Interviewer: The surface this nanobody covers on Sharpea flavodoxin is a helix flanked by loops and strands, rich in aromatic side chains.

The target sequence is: MKSVIAYFSHRGYNCVDGKVKYLEKGNTEIVAHMIACVSHLPLFKIEPESNYPDNFYEYLNITQQELANKAYPQLKGYLHDHYDEIYLGFPNYWGTMPRAVFSFLKELDDNNVVIHPFITHDGGDYGSSLTDIKTLCPHATITEPLSLKCTHIKCQLSAIETWVKKGSHD

The starting nanobody is: QVQLQESGGGLVQAGGSLRLSCAASGNISSGVLRGWYRQAPGKEREFVAGISGGDKEYADSVKGRFTISRDNAKNTVYLQMNSLKPEDTAVYYCAAYRFFSPGAYWGQGTQVTVSS

The predicted pose of the binder on its target:
């Protein structure tokens, strides 16, 4: 069984509880590391080739336009091997996952793979992301997601641990 | 349930000024970003200026020339555009939305044309 934690996270200005805050580590990255501590699985960061601007309002505009244009941003790297299990993490952007995650999933070998989504958000839950994952990966099994509100991530270790242990029995 | 209407666009000579207005009908919560965007023919939409709470932000290309302001009593956001250049020629749109939430409200746009 070959498993990985794949995630997209934005370092820099983010929205937390309706306010703009600078984060040295984005919330999705923090959750990904908590999962790694519990599971001992390797991490894979989903990174666009091009840097996004530091200006938060420009970041909002660019990410929204990527979604509207159905863009597939070029990534710095992709998974090269087949995986049986992927913990897939991302923030909710505009009601779904960031377009970089679409690029990652488009290139994924989805045969005989189980995807465990974990979503960080500021009140939007997982939106349409599960439907979008299934559209991109029609042969994958998508399990019950972990949905974490950004204001509560650090006090959620027990919930994360329970979710990881439950997913490992699927 | 919310409609945005831009006004104040038009033709102006380089170095001139215009003031755009974005009036909102309906209730817009105080936690919502109000912003100005522009799109020139054949180009992608770009951010111009935004206001959320009391915080203002500008694109680098307009800093020092453009000023965003808000009149909450009139439910209106303004864009004061000074020292206009031909490259500022675009359709200007106002928007209202919460960060990363679907369901943004957009105006229909107002044309700004800066002649040399």
């Amino acid at each position: 069984m070959k498993s990985v934690i794949a995630y997209f996270s934005h370092r820099g200005y983010n929205c937390v509880d309706g306010k703009v805050k600078y984060l040295e580590k984005g919330n999705t990255e923090i959750v990904a590391h908590m999962i790694a501590c519990v599971s001992h699985l390797p991490l894979f960061k989903i990174e666009p080739e091009s840097n996004y601007p530091d200006n938060f309002y420009e970041y909002l505009n660019i990410t929204q336009q990527e979604l509207a244009n159905k863009a597939y941003p070029q990534l710095k790297g992709y998974l090269h091997d087949h995986y049986d299990e992927i913990y897939l993490g991302f923030p909710n952007y505009w009601g779904t996952m960031p377009r970089a995650v679409f690029s990652f999933l488009k290139e994924l070998d989805d045969n005989n793979v189980v995807i465990h989504p974990f979503i960080t958000h500021d009140g939007g839950d997982y939106g349409s992301s599960l439907t979008d994952i299934k559209t991109l990966c029609p042969h994958a099994t998508i399990t019950e997601p972990l949905s974490l509100k950004c204001t509560h991530i650090k006090c959620q270790l027990s919930a994360i641990e329970t979710w990881v242990k439950k997913g490992s029995h699927d | 349930q919310v409609q945005l209407q831009e006004s104040g666009g038009g033709l102006v000579q380089a170095g001139g000024s215009l003031r755009l207005s974005c009036a909102a009908s309906g209730n817009i919560s105080s936690g919502v970003l109000r912003g100005w965007y522009r799109q020139a023919p054949g180009k992608e939409r770009e951010f111009v200026a935004g206001i959320s709470g009391g915080d203002k932000e500008y694109a680098d290309s307009v800093k020092g020339r453009f000023t965003i302001s808000r009149d909450n009593a009139k439910n209106t956001v303004y864009l004061q555009m000074n020292s206009l250049k031909p490259e500022d020629t675009a359709v200007y749109y106002c928007a209202a939305y919460r960060f990363f939430s679907p369901g943004a409200y957009w105006g229909q746009g107002t044309q700004v044309t800066v002649s040399s």

What holds them together?

Designer: The structures and binding effects are all predictions, so they may be mistaken. With each chain numbered sequentially, binder Phe100 in CDR3 nestles among target Phe56, Tyr59, Leu60, Tyr93 and Trp94, and hydrogen-bonds to Trp94 backbone to backbone. Binder Leu33 and Phe47 rest on target Tyr57, while binder Arg45 hydrogen-bonds to the helix.

Interviewer: What do Leu33→Glu, Tyr58→Trp and Pro102→Leu do for the binder?

Designer: Predicted affinity falls sharply. Glu33 puts a charge against target Phe56 and Tyr57, which probably prefer a nonpolar neighbour, and Leu102 loses proline's contact with target Trp94. The start remains the working design.

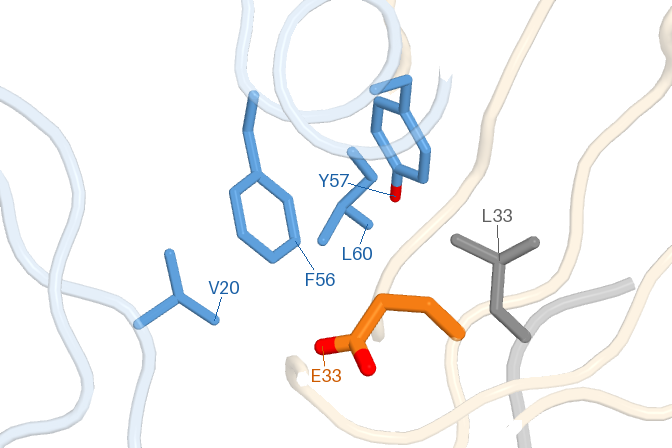
Leu33→Glu near target Phe56 and Tyr57, with the old side chain gray, the new orange and target residues blue. Dashes in these pictures mark polar contacts in a single prediction; the text goes by what most predictions agree on, which may be fewer bonds.

Interviewer: And Arg98→Leu, Phe100→Leu and Ser101→Thr?

Designer: Predicted binding is much weaker. The nanobody shifts, and Leu100 leaves the aromatic pocket to graze target Asp122 and Gly123. Losing the ring may be the main cost.

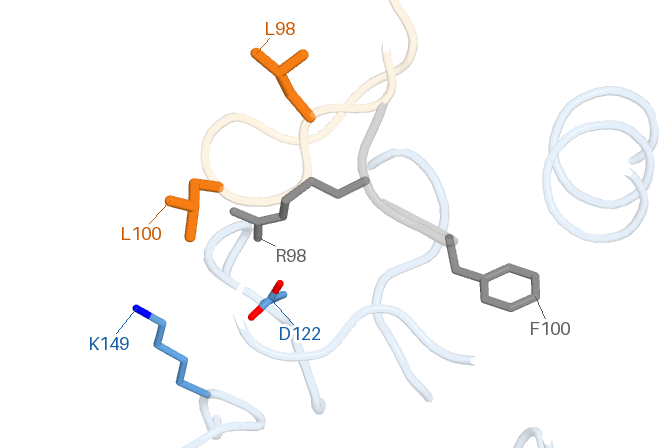
Phe100→Leu and Arg98→Leu near target Asp122 and Lys149, with the old binder overlaid on the new pose.

Interviewer: What about Tyr97→Ser, Phe99→Ile, Phe100→Asn and Ser101→Gln?

Designer: Predicted affinity falls. In a shifted pose, Ile99 takes over Phe100's pocket and its backbone bond to target Trp94, while Asn100 moves toward target Asp122. Isoleucine may only partly substitute for a ring.

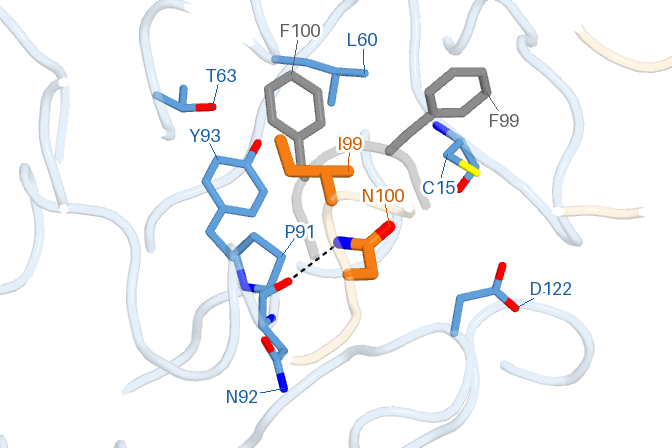
Phe100→Asn and Phe99→Ile near target Leu60, Tyr93 and Asp122, with the old binder overlaid on the new pose.

Interviewer: How about Ile51→Val, Tyr58→Ile, Tyr97→Trp and Phe99→Gly?

Designer: Predicted affinity rises, and this becomes the working design. Where Tyr97 leans on target Trp94, the larger Trp97 also covers Leu60, Asn61 and Gln64. Gly99 gives up phenylalanine's packing but may make room for it. Val51 adds a backbone hydrogen bond to target Tyr57, so no mutation earns sole credit.

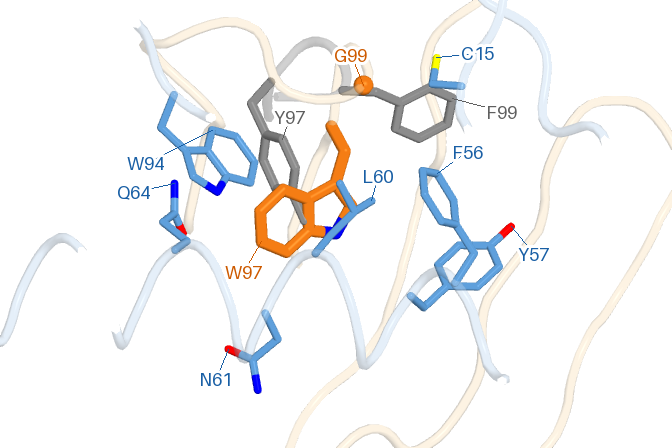
Phe99→Gly and Tyr97→Trp near target Leu60, Asn61, Gln64 and Trp94.

Interviewer: From there, Ile58→Tyr, Trp97→Tyr and Gly99→Lys?

Designer: Predicted binding is far weaker. Lys99 gains a salt bridge to target Asp122, but Tyr97 covers less of the helix, and binder Leu33 loses target Val20 and Phe56. The lost packing may outweigh the charge pair.

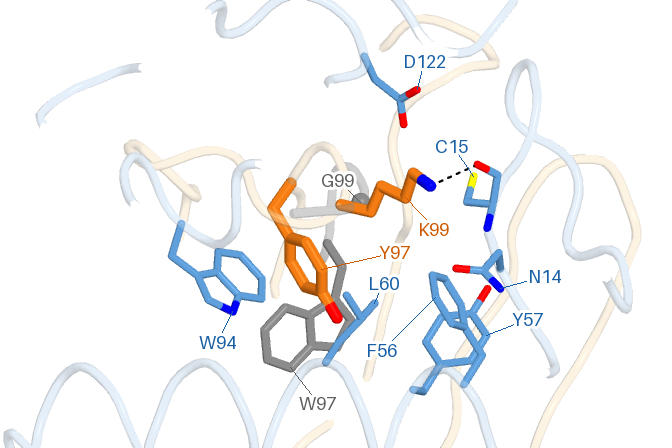
Gly99→Lys and Trp97→Tyr near target Leu60, Trp94 and Asp122.

Interviewer: What happens with Arg34→Trp, Val51→Trp and Pro102→Met?

Designer: Predicted affinity is about level, so the working design stays. Both tryptophans only brush target Tyr57, and position 102 trades target Trp94 for Gly123. The added bulk seems to find little to grip.

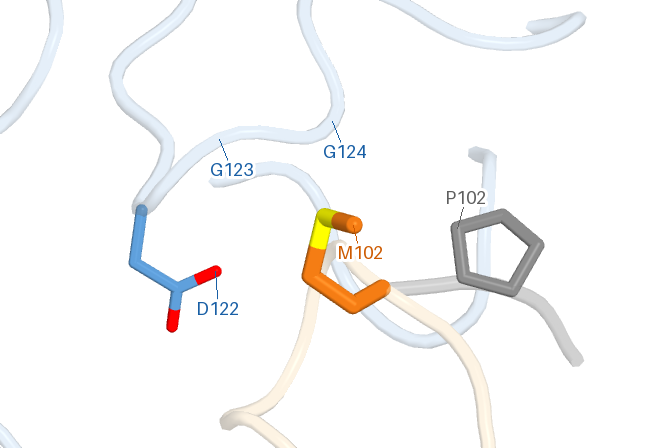
Pro102→Met near target Gly123, with the old binder overlaid on the new pose.

Interviewer: And Leu33→Gln, Ser52→Gly, Trp97→Asn and Gly99→Ser?

Designer: Predicted affinity falls steeply. Gln33 loses target Val20 and Phe56, Asn97 hardly reaches target Leu60 and Trp94, and Gly52 drops a backbone bond to target Tyr57. Polar amides probably cover this hydrophobic surface poorly.

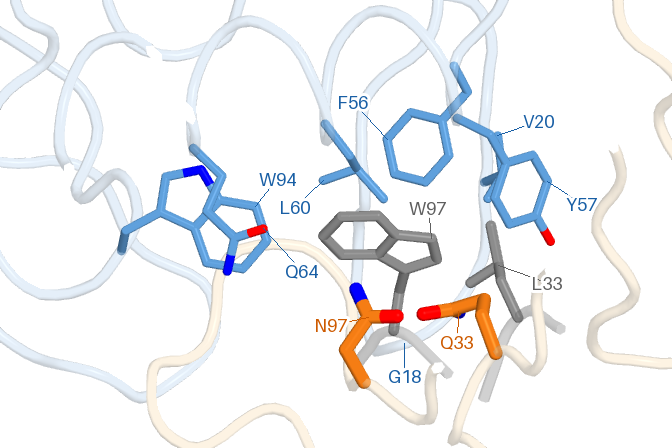
Leu33→Gln and Trp97→Asn near target Val20, Phe56, Leu60 and Trp94.

Interviewer: What of Gly31→Leu, Ser52→Arg and Glu57→Leu?

Designer: Predicted binding is much weaker, and no reliable pose emerges. Binder Ser52 and Glu57 both meet target Tyr57 in the working design, so disruption there is plausible but unconfirmed.

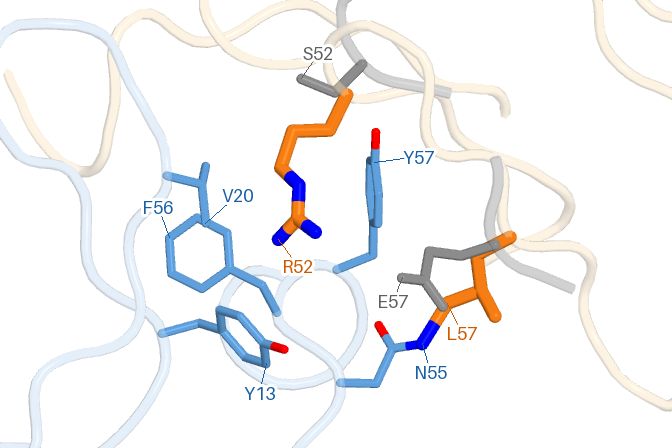
Ser52→Arg and Glu57→Leu near target Asn55 and Tyr57.

Interviewer: Gly31→Thr, Leu33→Trp and Phe100→Ile?

Designer: Predicted affinity falls a long way. Leu33 and Phe100 normally pack against the target's aromatic residues, and reshaping both may spoil the fit, but the new pose is too uncertain to tell.

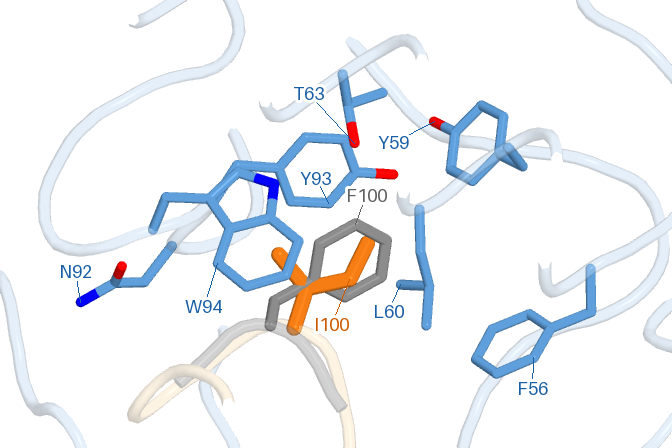
Phe100→Ile near target Tyr59, Tyr93 and Trp94.

Interviewer: How do Arg34→Asn, Gly50→Arg and Phe100→Tyr fare?

Designer: They make predicted binding far weaker. Gly50 lies close to target Tyr57, where arginine may not fit, though without a dependable pose the cause stays open.

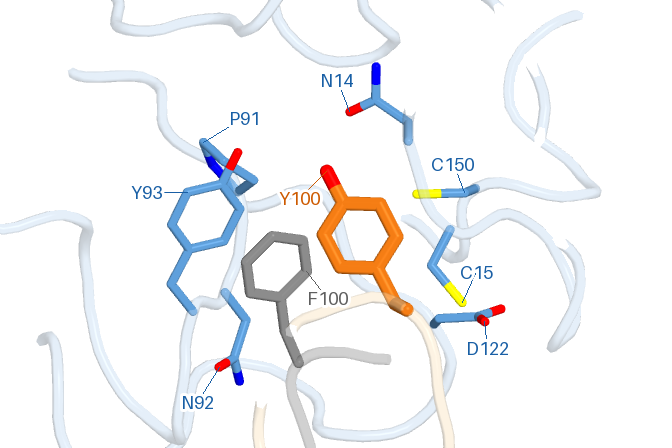
Phe100→Tyr near target Asn92, Tyr93 and Asp122, with the variant overlaid on the earlier pose.

Interviewer: And Gly31→Ser, Leu33→Tyr and Phe100→Asn?

Designer: There is a large fall in predicted affinity. Tyr33 gains contacts around target Lys19, and Asn100 keeps the backbone bond to target Trp94, but it packs only against Tyr93. That suggests the bond cannot compensate for an underfilled pocket.

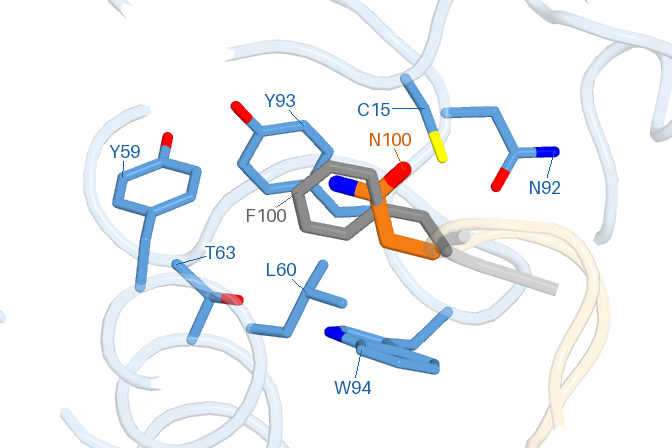
Phe100→Asn near target Leu60, Tyr93 and Trp94.

Interviewer: What about Gly50→Met, Pro102→Ile and Ala104→Thr?

Designer: Predicted binding is much weaker. Larger side chains replace compact ones beside target Tyr57 and Trp94. Crowding is possible, but there is no trustworthy pose to show it.

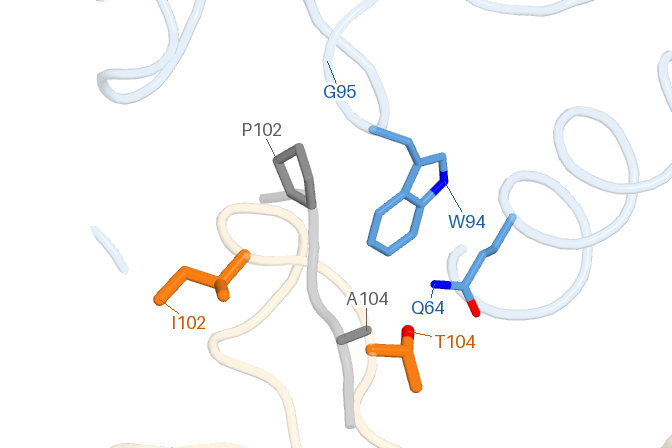
Pro102→Ile and Ala104→Thr near target Gln64 and Trp94, with the variant overlaid on the earlier pose.

Interviewer: Gly31→Arg, Gly50→Ser and Pro102→Leu?

Designer: Predicted affinity falls sharply. Ser50 presses against target Tyr57, binder Phe47 loses target Asn55 and Glu58, and Leu102 leaves target Trp94 for Gly123. Even a small side chain at 50 may disturb nearby packing.

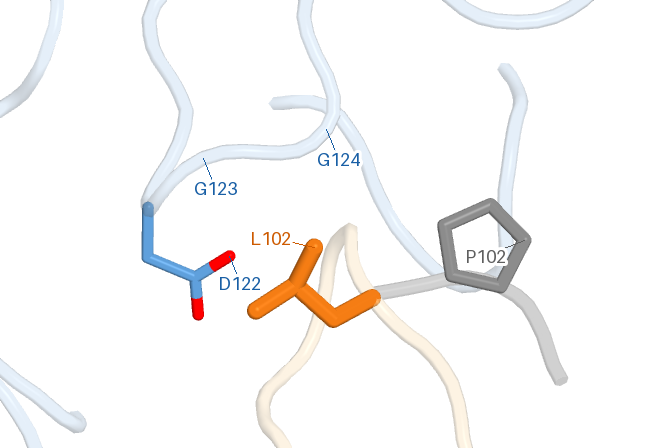
Pro102→Leu near target Gly123, with the old binder overlaid on the new pose.

Interviewer: And Gly54→Asp, Pro102→Trp and Ala104→Met?

Designer: Predicted binding is stronger, making this the working design. Met104 packs against target Leu60 and Trp94, where alanine hardly reaches, and binder Trp97 gains target Cys15 and Phe56. That may outweigh Phe100 losing some packing and its backbone bond to target Trp94. Asp54 and Trp102 make little or no contact.

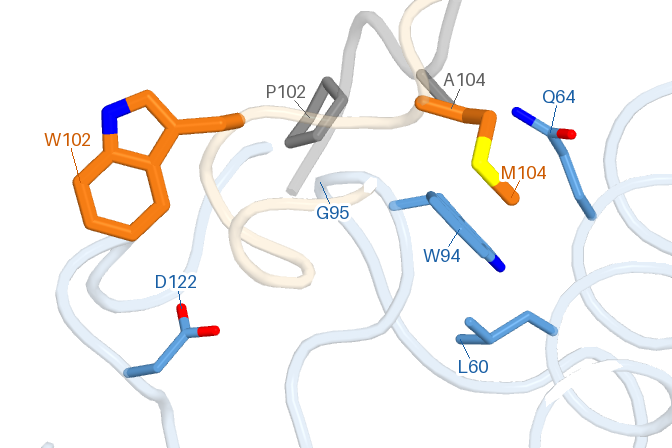
Ala104→Met and Pro102→Trp near target Leu60, Trp94 and Asp122.

Interviewer: What comes of Gly53→Arg, Glu57→Asp and Phe100→His?

Designer: Predicted affinity falls. His100 stays in the pocket and adds hydrogen bonds to target Thr63 and Trp94, but binder Trp97 loses target Cys15, Phe56 and Trp94. The new polar bonds may not repay that lost hydrophobic contact.

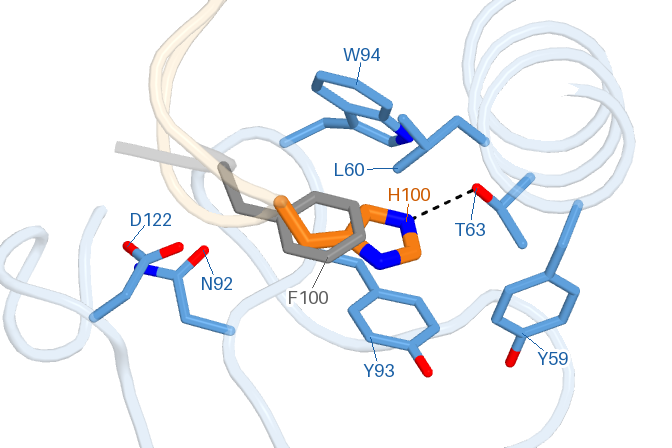
Phe100→His near target Thr63, Tyr93 and Trp94.

Interviewer: How about Trp97→Tyr, Phe100→Tyr and Trp102→Ser?

Designer: Predicted binding is essentially unchanged, and the working design stands. Both tyrosines keep their predecessors' contacts, while Ser102 gives up only a glancing touch on target Asp122. Tyrosine appears adequate at both positions in this setting.

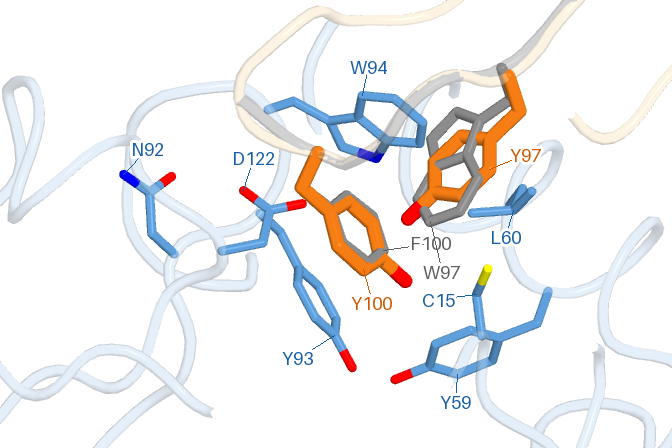
Phe100→Tyr and Trp97→Tyr near target Leu60, Tyr93 and Trp94.

Interviewer: Gly31→Tyr, Gly99→Phe, Ser101→Arg and Met104→Gln?

Designer: Predicted affinity falls heavily. Phe99 gains broad packing and Arg101 forms a salt bridge with target Asp122. However, Ser101's hydrogen bonds, Met104's packing and binder Arg45's bonds to target Asn61 and Gln64 disappear, and probably matter more.

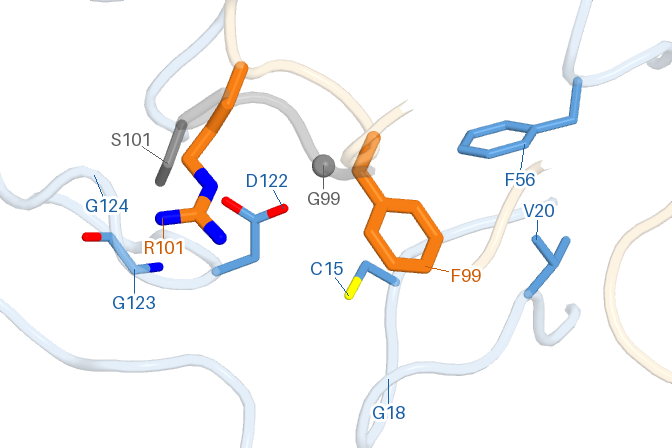
Gly99→Phe and Ser101→Arg near target Cys15, Phe56 and Asp122.

Interviewer: And Gly31→Arg, Gly53→Leu and Gly99→Lys?

Designer: Predicted affinity rises, and the mutations are kept. Where the glycines offer almost no contact, Arg31 forms a salt bridge with target Asp17, Leu53 lies against target Gly18 and Lys19 with a backbone bond to Gly18, and Lys99 rests on target Asp122. Together they seem to widen the interface while sparing its core.

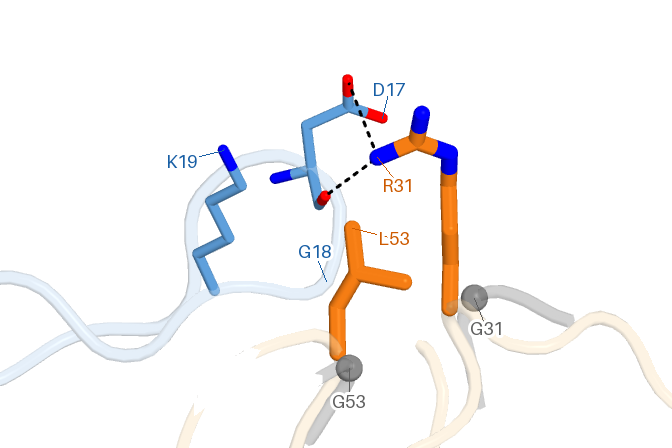
Gly31→Arg and Gly53→Leu near target Asp17, Gly18 and Lys19.

Interviewer: Which design is best overall?

Designer: That one, with far stronger predicted binding than the start and a confidently modelled interface. It carries Arg31, Val51, Leu53, Asp54, Ile58, Trp97, Lys99, Trp102 and Met104.

Its sequence is: QVQLQESGGGLVQAGGSLRLSCAASGNISSRVLRGWYRQAPGKEREFVAGVSLDDKEIADSVKGRFTISRDNAKNTVYLQMNSLKPEDTAVYYCAAWRKFSWGMYWGQGTQVTVSS

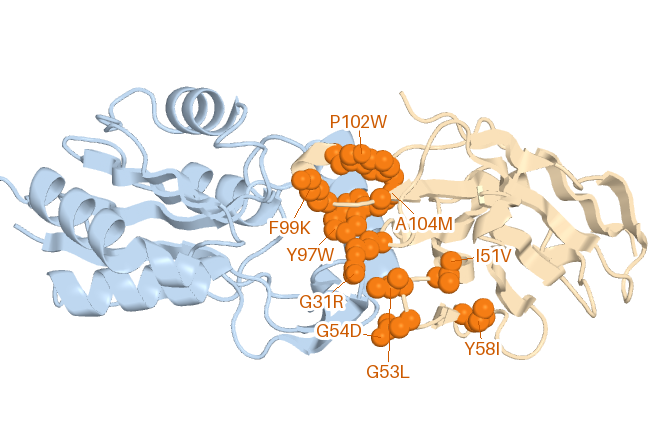
The final complex, with the target pale blue, the binder pale orange and side chains that differ from the start as orange spheres.

Interviewer: So what does this target want from a binder?

Designer: The predictions favor hydrophobic cover over target Phe56, Tyr57, Leu60, Tyr93 and Trp94. On the binder, that means leucine at 33, tryptophan at 97, phenylalanine at 100 and methionine at 104, with tyrosine tolerated at 97 and 100 in a suitable setting. Around that core, they favor hydrogen bonds from binder Arg45 to the helix and from binder Ser101 to target Asp122, plus binder Arg31 and Leu53 reaching target Asp17 through Lys19.

They disfavor replacing binder Gly50, putting polar amides or acids in the core, and removing the ring at 100. These are inferences from grouped mutations, and context matters: Arg31 and Lys99 also appear in designs with much weaker predicted binding. Added charges look useful only when the central packing survives.